Mutations in an antibody Fv modelled against a DUF982 protein

The target is a DUF982 domain-containing protein from Hyphomicrobiales: MWFQPPVSVMTDKPGLSISISSVERAAEQLLTWQESGPKWRLAVAACLDALGGKGTPDQARAAFVDAAKECGMWLGG

Starting Fv, numbered sequentially along each chain: VH: QVQLVQSGAEVKKPGSSVKVSCKASGGSDGVLRISWVRQAPGQGLEYLGYIIPQADLAVYNQKFKGRVTITADKSTSTAYMELSSLRSEDTAVYYCARGVIRRYDYSDMEYWGQGTMVTVSS VL: DVVMTQSPLSLPVTLGQPASISCRSSQSINEGYLFSNLYWFQQRPGQSPRRLIYKVSNRDSGVPDRFSGSGSGTDFTLKISRVEAEDVGVYYCMQSDFTTSTFGQGTKLEIK

The predicted pose of the binder on its target:
């Protein structure tokens, strides 16, 4: 389930970033991060909702951006 | 050592509810996924749903539409599965199983509980 | 929804001979995407299921090397190179991803 624009986030490898452009990849990123608080929990739920047809890719993207900002991993998008 | 210990066998009447517990001991270096699977006598394995306790998020098999509720208590490391409006065809052994999601890795249902027999009879 | 189909459903085998169990998915399994993977389980009579193989081909700790898994896409296979008496039971394949888990129907392995 694709979304635009891509979201750029940091990785666990210093100096490396990745570009996330799908709900599936956003979910994978969230679950590799340690629990980061309320925005992280909302983003996991939004991704599952989109994958289950109860939400949209854009809703998942917005929640993912909020979670990335909450944990300090957001770089752009 | 990871162990999943389930609550004891139950005998229930049609129309009632049952709540099975699954206490997980042993730590993890990742995000937990606790799944519930049942097996009617002489039948195969049937998936019910899972919970991610860290996200307080449960996901269900659509077949059980509104009858199953999966919860967890992180303070006691215990997951629960509640099945309502019981019918005779819900007679089965109910299992919990633990998976872990790690960075670049996912391992599902590596550890299983001993099973809980639920008998629904009139 | 993904449907997992096993073949055969009943597998009588002579001790010491090889056995092969097929598992076919209704949709291609992209290993690693959304945590999607293929697993094999063994259930001995009267016991809980035990995971044998994860990620298509990786044996769990304590699983004898006579068990091997292979495949990709929609077609997967569990092989037992030399069947032993303790291998009697039912074998299940399972596809799992972030959204759900789906078991095959099971293959009952018996010694004839």
């Amino acid at each position: 389930m694709w979304f635009q624009p891509p979201v750029s986030v940091m990785t666990d490898k210093p100096g490396l970033s990745i570009s996330i452009s799908s709900v599936e990849r956003a979910a994978e990123q969230l679950l590799t991060w340690q629990e980061s608080g309320p925005k992280w929990r909302l983003a996991v739920a939004a991704c599952l909702d989109a994958l289950g047809g109860k939400g949209t890719p854009d809703q998942a993207r917005a929640a993912f951006v909020d979670a990335a900002k909450e944990c300090g991993m957001w770089l752009g998008g | 050592q990871v162990q999943l210990v389930q609550s004891g066998a139950e005998v229930k009447k049609p129309g009632s509810s049952v709540k099975v517990s699954c206490k997980a001991s042993g730590g993890s270096d990742g995000v937990l996924r606790i799944s519930w699977v049942r097996q009617a006598p002489g039948q195969g394995l049937e998936y019910l749903g899972y919970i991610i306790p860290q996200a307080d998020l449960a996901v269900y098999n659509q077949k059980f539409k509104g009858r199953v509720t999966i919860t967890a208590d992180k303070s006691t490391s215990t997951a629960y599965m509640e099945l309502s409006s019981l019918r005779s065809e819900d007679t089965a052994v109910y299992y919990c199983a633990r998976g872990v999601i790690r960075r670049y890795d996912y391992s599902d249902m590596e550890y299983w509980g001993q099973g809980t027999m639920v008998t629904v009879s009139s | 929804d993904v449907v997992m189909t096993q073949s055969p459903l009943s597998l009588p085998v002579t001790l010491g001979q090889p056995a092969s169990i097929s598992c076919r998915s209704s949709q291609s399994i992209n290993e690693g995407y959304l945590f999607s993977n293929l697993y094999w389980f063994q259930q001995r009579p009267g016991q809980s299921p035990r995971r044998l193989i994860y990620k298509v081909s990786n044996r769990d700790s304590g699983v004898p090397d006579r068990f091997s898994g292979s495949g990709s896409g929609t077609d997967f296979t569990l092989k037992i190179s030399r069947v032993e008496a303790e291998d009697v039971g039912v074998y299940y394949c399972m596809q799992s991803d972030f959204t759900t888990s789906t078991f095959g129907q099971g293959t009952k392995l018996e010694i004839k």

All structures and outcomes here are computed, and none comes from a measurement.

The first candidate carries light-chain Y33V, replacing a CDR-L1 tyrosine that hydrogen-bonds to and rests against target E24. Predicted binding is about the same, so the starting Fv remains the working design. The valine only grazes target R25 and E28, and heavy-chain R103 loses its salt bridge to target D12, suggesting that neither polar contact is essential.

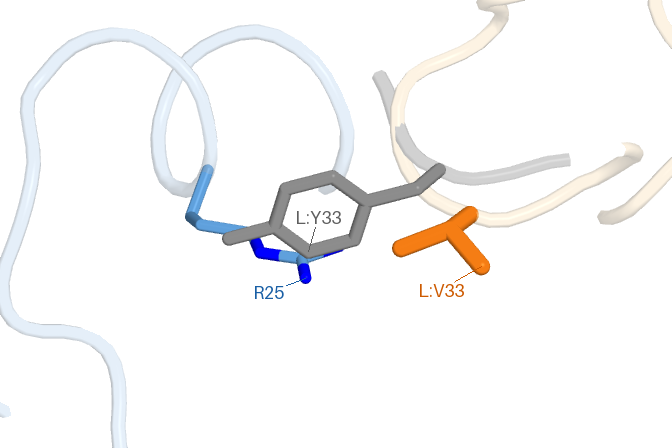
Light-chain Y33V near target R25, with the old binder laid onto the new pose (old side chain gray, new orange, target blue). The close-ups each come from a single predicted structure, whose polar contacts are dashed; the text follows the consensus of the predictions, so the two can differ.

Heavy-chain L57F changes a CDR-H2 leucine lying against target V44 and L48. The mutation is predicted to boost binding greatly and enters the working design. The phenylalanine keeps L48 and trades V44 for A45 and D49 on the same helix, while CDR-L1 contacts rearrange. Nonpolar packing nearer A45 may suit this position better.

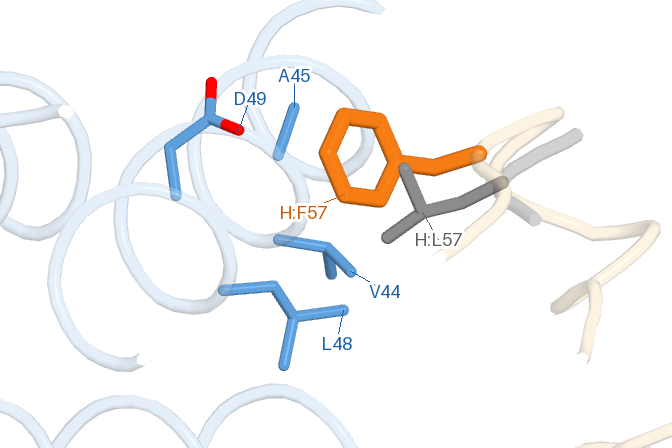
Heavy-chain L57F with target V44, A45, L48 and D49.

Heavy-chain F57V then replaces the ring that touches target A45, L48 and D49. Modelled binding hardly moves, and the working design keeps F57. Valine still meets A45 and L48, so those contacts appear to matter more than aromatic bulk or reaching D49.

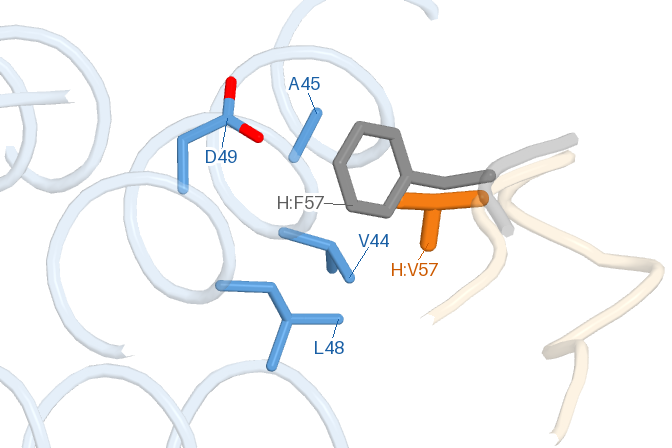
Heavy-chain F57V with target V44, A45, L48 and D49.

In CDR-L1, light-chain L34R replaces a leucine in contact with target E28. The candidate is level with the working design in predicted binding and is not adopted. The arginine makes a backbone hydrogen bond to E28 but no salt bridge, which may be why the complementary charge adds nothing.

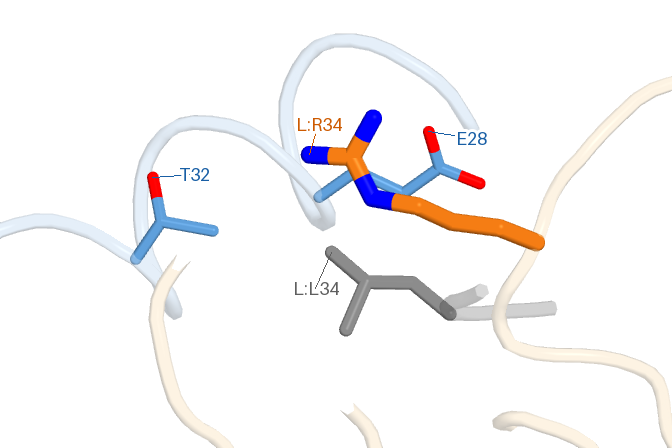
Light-chain L34R near target E28 and T32, with the old binder laid onto the new pose.

Heavy-chain Y50F removes the hydroxyl from a CDR-H2 tyrosine that only brushes target L48. This is predicted to diminish binding, and the tyrosine stays. The phenylalanine sits more firmly against L48, while light-chain contacts shift and light-chain F98 loses target A27. The hydroxyl may help position neighbouring loops, although the contacts give no clear explanation.

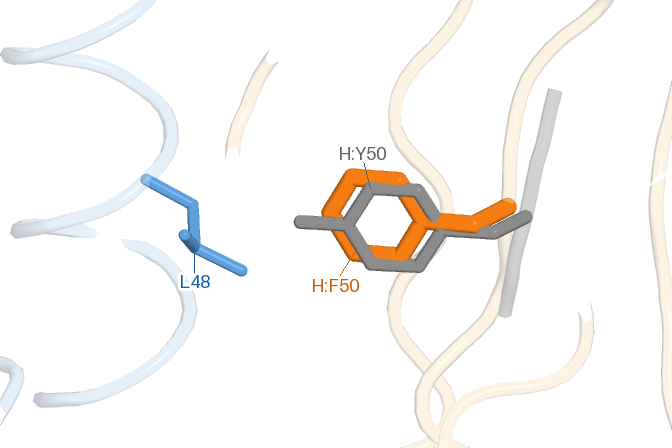
Heavy-chain Y50F beside target L48.

The next candidate, heavy-chain A55V, enlarges a CDR-H2 alanine nestled against target W40 and V44. Binding is predicted to diminish sharply, so the alanine is retained. The variant cannot be placed reliably on the target, leaving its contacts unknown. A branched side chain plausibly does not fit where the methyl group does.

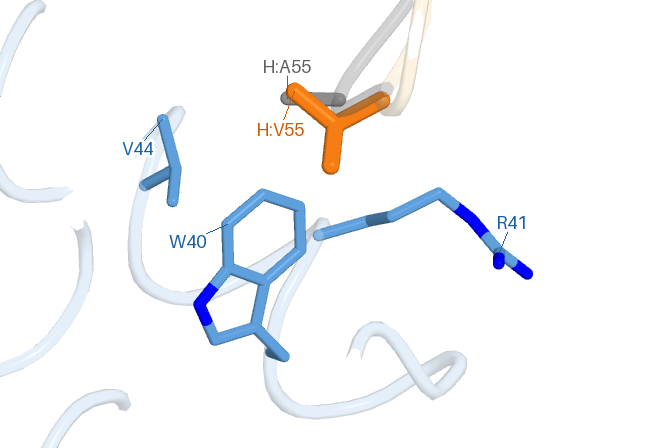
Heavy-chain A55V laid onto the earlier design's pose, with target W40, R41 and V44.

Light-chain F98H alters a CDR-L3 phenylalanine that covers target A27, L31, L48 and L51. The mutation is predicted to diminish binding greatly and is dropped. Histidine holds only L51, and heavy-chain V59 and R103 lose their packing against target L48 and T32, respectively. A polar ring is probably a poor match for this hydrophobic patch.

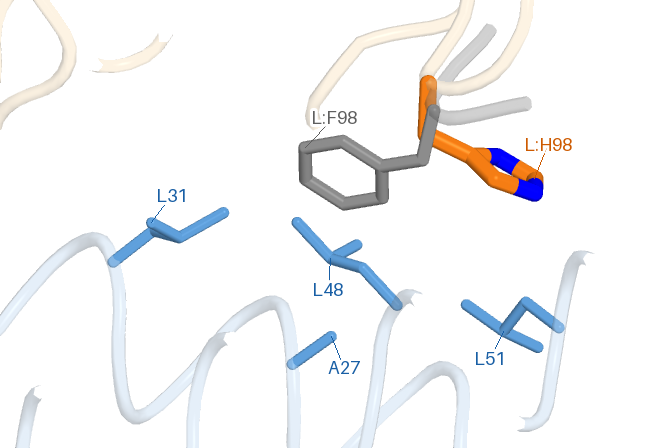
Light-chain F98H with target A27, L31, L48 and L51.

In CDR-H3, heavy-chain R103Y replaces an arginine that touches target D12 and T32 and forms a salt bridge with D12. Because the change is predicted to diminish binding, the arginine remains. Tyrosine contacts and hydrogen-bonds to D12 but gives up T32, and heavy-chain V59 leaves target L48. These losses may matter more than the salt bridge, which the first candidate shed without evident cost.

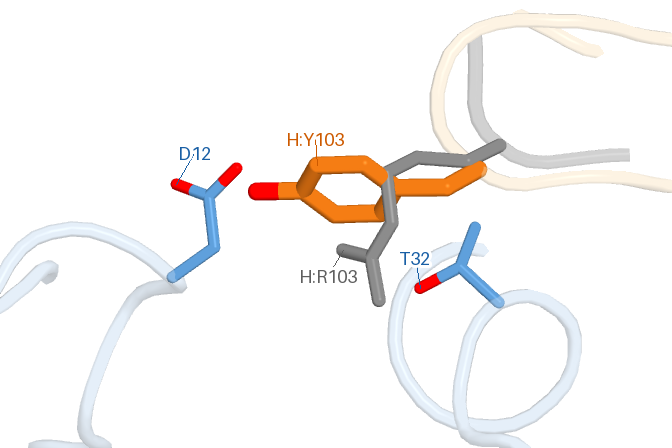
Heavy-chain R103Y with target D12 and T32.

Heavy-chain F57V returns alongside heavy-chain I101F. The original F57 meets target A45, L48 and D49, and I101 in CDR-H3 meets target L31. Together the mutations are predicted to boost binding, and both join the working design. V57 keeps A45 and L48, F101 stays on L31, and light-chain Y33 and F35 regain target E24 and L31, respectively. Since F57V alone was neutral, the gain likely comes from I101F, whose ring may cover L31 more fully.

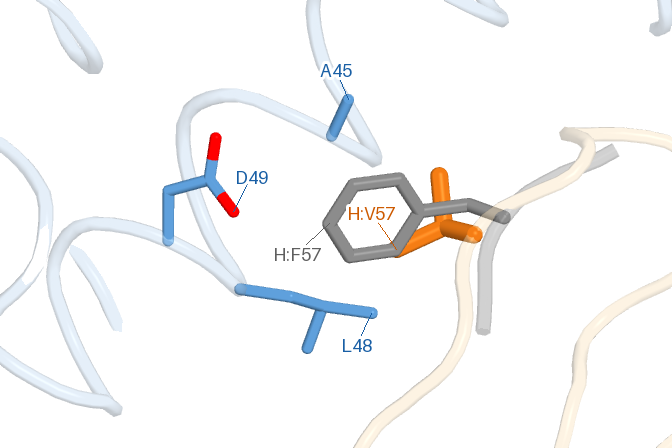
Heavy-chain F57V with target A45, L48 and D49.

Heavy-chain Q54Y swaps out a CDR-H2 glutamine resting on target W40. It is predicted to diminish binding steeply, and the working design is unchanged. The tyrosine keeps W40 and adds packing and a hydrogen bond with target S36, but heavy-chain A55 loses W40. The bulkier ring may pry that alanine away from the tryptophan.

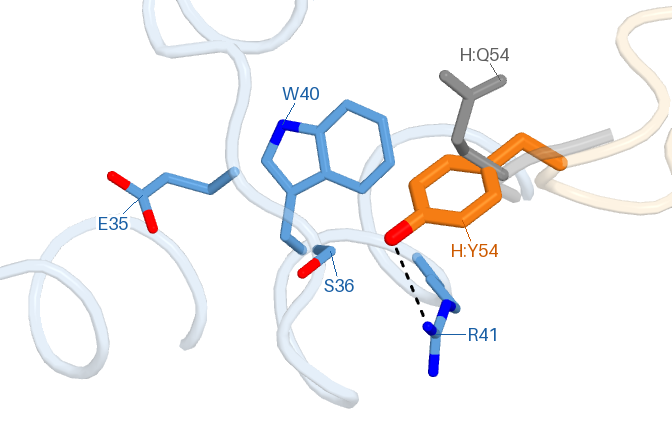
Heavy-chain Q54Y with target E35, S36, W40 and R41.

Another candidate pairs heavy-chain I52T with light-chain G32S. The CDR-H2 isoleucine lightly touches target L31, V44 and L48, and the CDR-L1 glycine makes a backbone hydrogen bond to target R25. The pair is predicted to diminish binding greatly, and neither is kept. Serine preserves the bond, whereas threonine has no lasting target contact. Lost hydrophobic bulk or reduced loop flexibility could be responsible, but the effects cannot be separated.

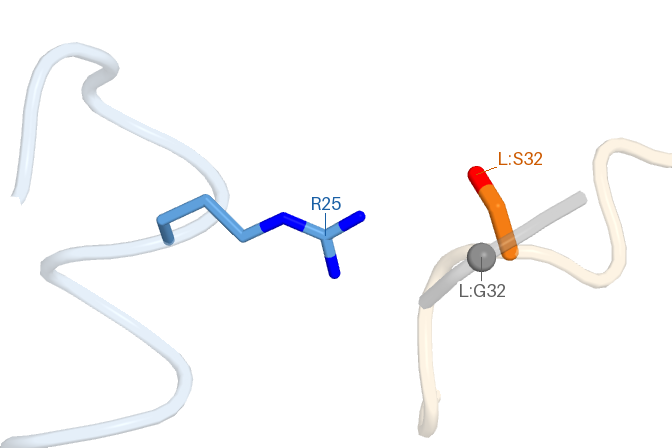
Light-chain G32S beside target R25.

Heavy-chain F101L and light-chain F98K replace two rings, the former on target L31 and the latter spanning target A27, E28, L31, L48 and L51. Binding is predicted to diminish sharply, so both rings stay. The pose shifts, with leucine still on L31 but lysine retaining only L51, and heavy-chain V59 loses target L48. A charge on the hydrophobic patch is a plausible cause, echoing F98H, though F101L may contribute.

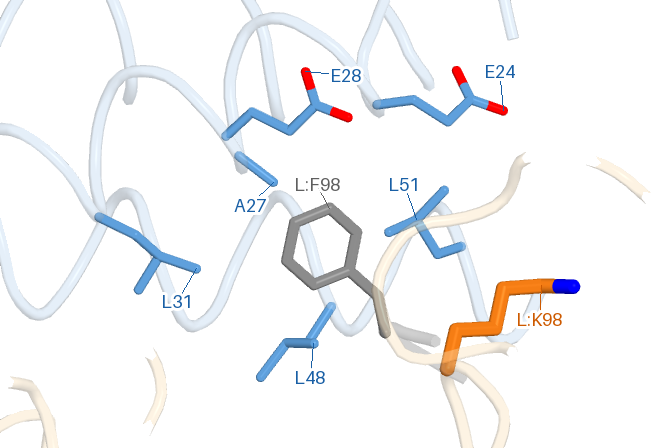
Light-chain F98K with target E24, A27, E28, L31, L48 and L51.

Heavy-chain Y50M is combined with light-chain T99I, changing the tyrosine that skims target L48 and a CDR-L3 threonine against target L51. This candidate is predicted to diminish binding and is set aside. Methionine settles against L48, isoleucine keeps L51, and light-chain F35 gains target A27, so the contacts do not account for the decline. As with Y50F, losing the tyrosine may be costly, but T99I could also be involved.

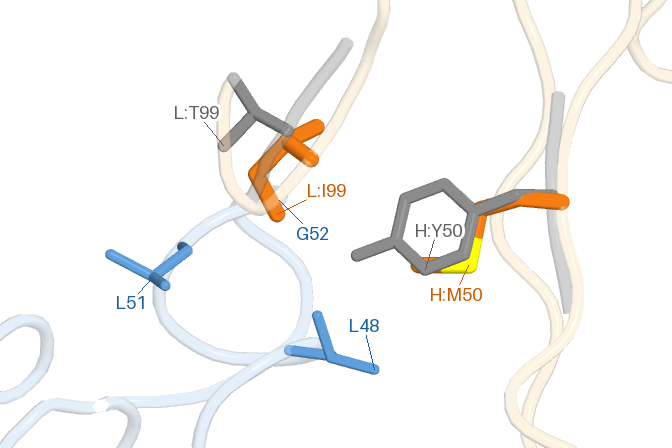
Light-chain T99I and heavy-chain Y50M with target L48, L51 and G52.

Heavy-chain G30Y accompanies light-chain F98L. The CDR-H1 glycine makes only glancing contact with target Q34, while the phenylalanine covers target A27, E28, L31, L48 and L51. The combination is predicted to boost binding and becomes the working design. The tyrosine finds no consistent partner on the target, the leucine retains L31, L48 and L51, and heavy-chain R103 gains a hydrogen bond to target T32. An aliphatic side chain thus seems sufficient on this patch, although neither mutation can be credited alone.

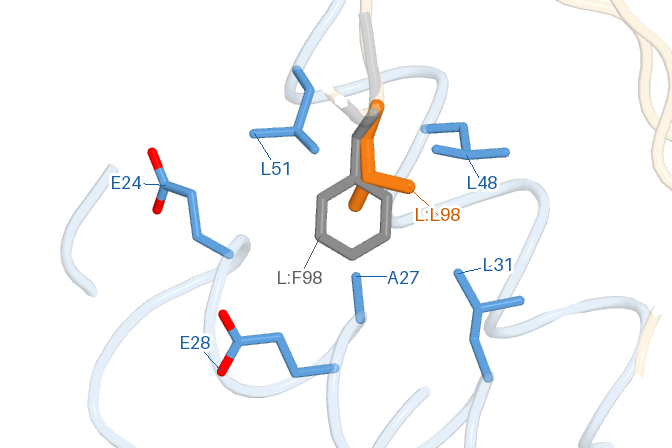
Light-chain F98L with target E24, A27, E28, L31, L48 and L51.

Heavy-chain A55E and R103W change the alanine against target W40 and V44 and the arginine that now rests on target T32 and hydrogen-bonds to Q29 and T32. They are predicted to diminish binding greatly and are not adopted. No dependable model of the complex emerges. Crowding at position 55 would fit the A55V result, and removing the arginine may add to the loss.

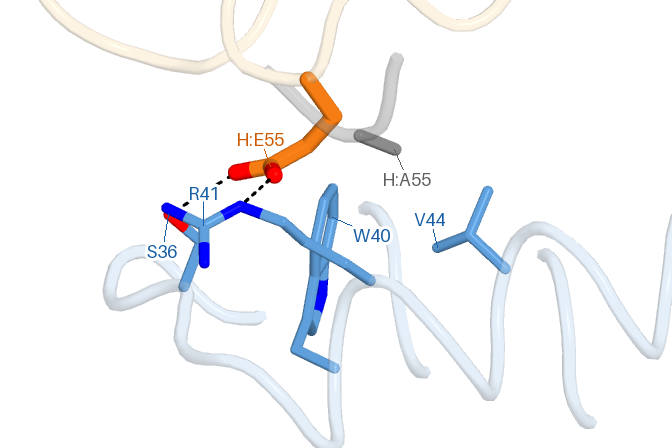
Heavy-chain A55E laid onto the earlier design's pose, with target S36, W40, R41 and V44.

The best design overall differs from the start by heavy-chain G30Y, L57V and I101F and light-chain F98L, which together are predicted to boost binding greatly. Its interface is modelled with confidence, and its sequence is: VH: QVQLVQSGAEVKKPGSSVKVSCKASGGSDYVLRISWVRQAPGQGLEYLGYIIPQADVAVYNQKFKGRVTITADKSTSTAYMELSSLRSEDTAVYYCARGVFRRYDYSDMEYWGQGTMVTVSS VL: DVVMTQSPLSLPVTLGQPASISCRSSQSINEGYLFSNLYWFQQRPGQSPRRLIYKVSNRDSGVPDRFSGSGSGTDFTLKISRVEAEDVGVYYCMQSDLTTSTFGQGTKLEIK

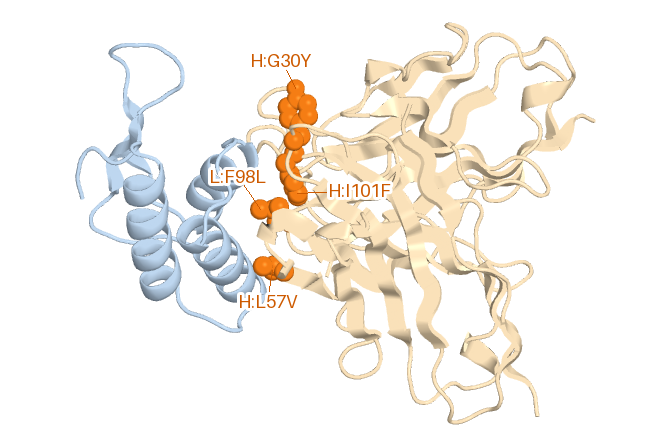
The final complex, with the target pale blue, the binder pale orange and side chains that differ from the start as orange spheres.

The predictions favor nonpolar coverage of the target's helical surface around L31, V44, A45, L48 and L51. That means leucine or phenylalanine at light-chain 98, probably phenylalanine at heavy-chain 101, and valine or phenylalanine rather than leucine at heavy-chain 57, with heavy-chain V59 alongside. Beside target W40, they favor a small alanine at heavy-chain 55 and glutamine over tyrosine at heavy-chain 54. Arginine is preferred at heavy-chain 103, near target Q29 and T32, and tyrosine at heavy-chain 50. Light-chain 33 and 34 appear more tolerant. The changes to avoid, by these predictions, are polar or charged residues at light-chain 98, extra bulk at heavy-chain 54 or 55, aromatic replacements for heavy-chain R103, and the pairing of heavy-chain I52T with light-chain G32S.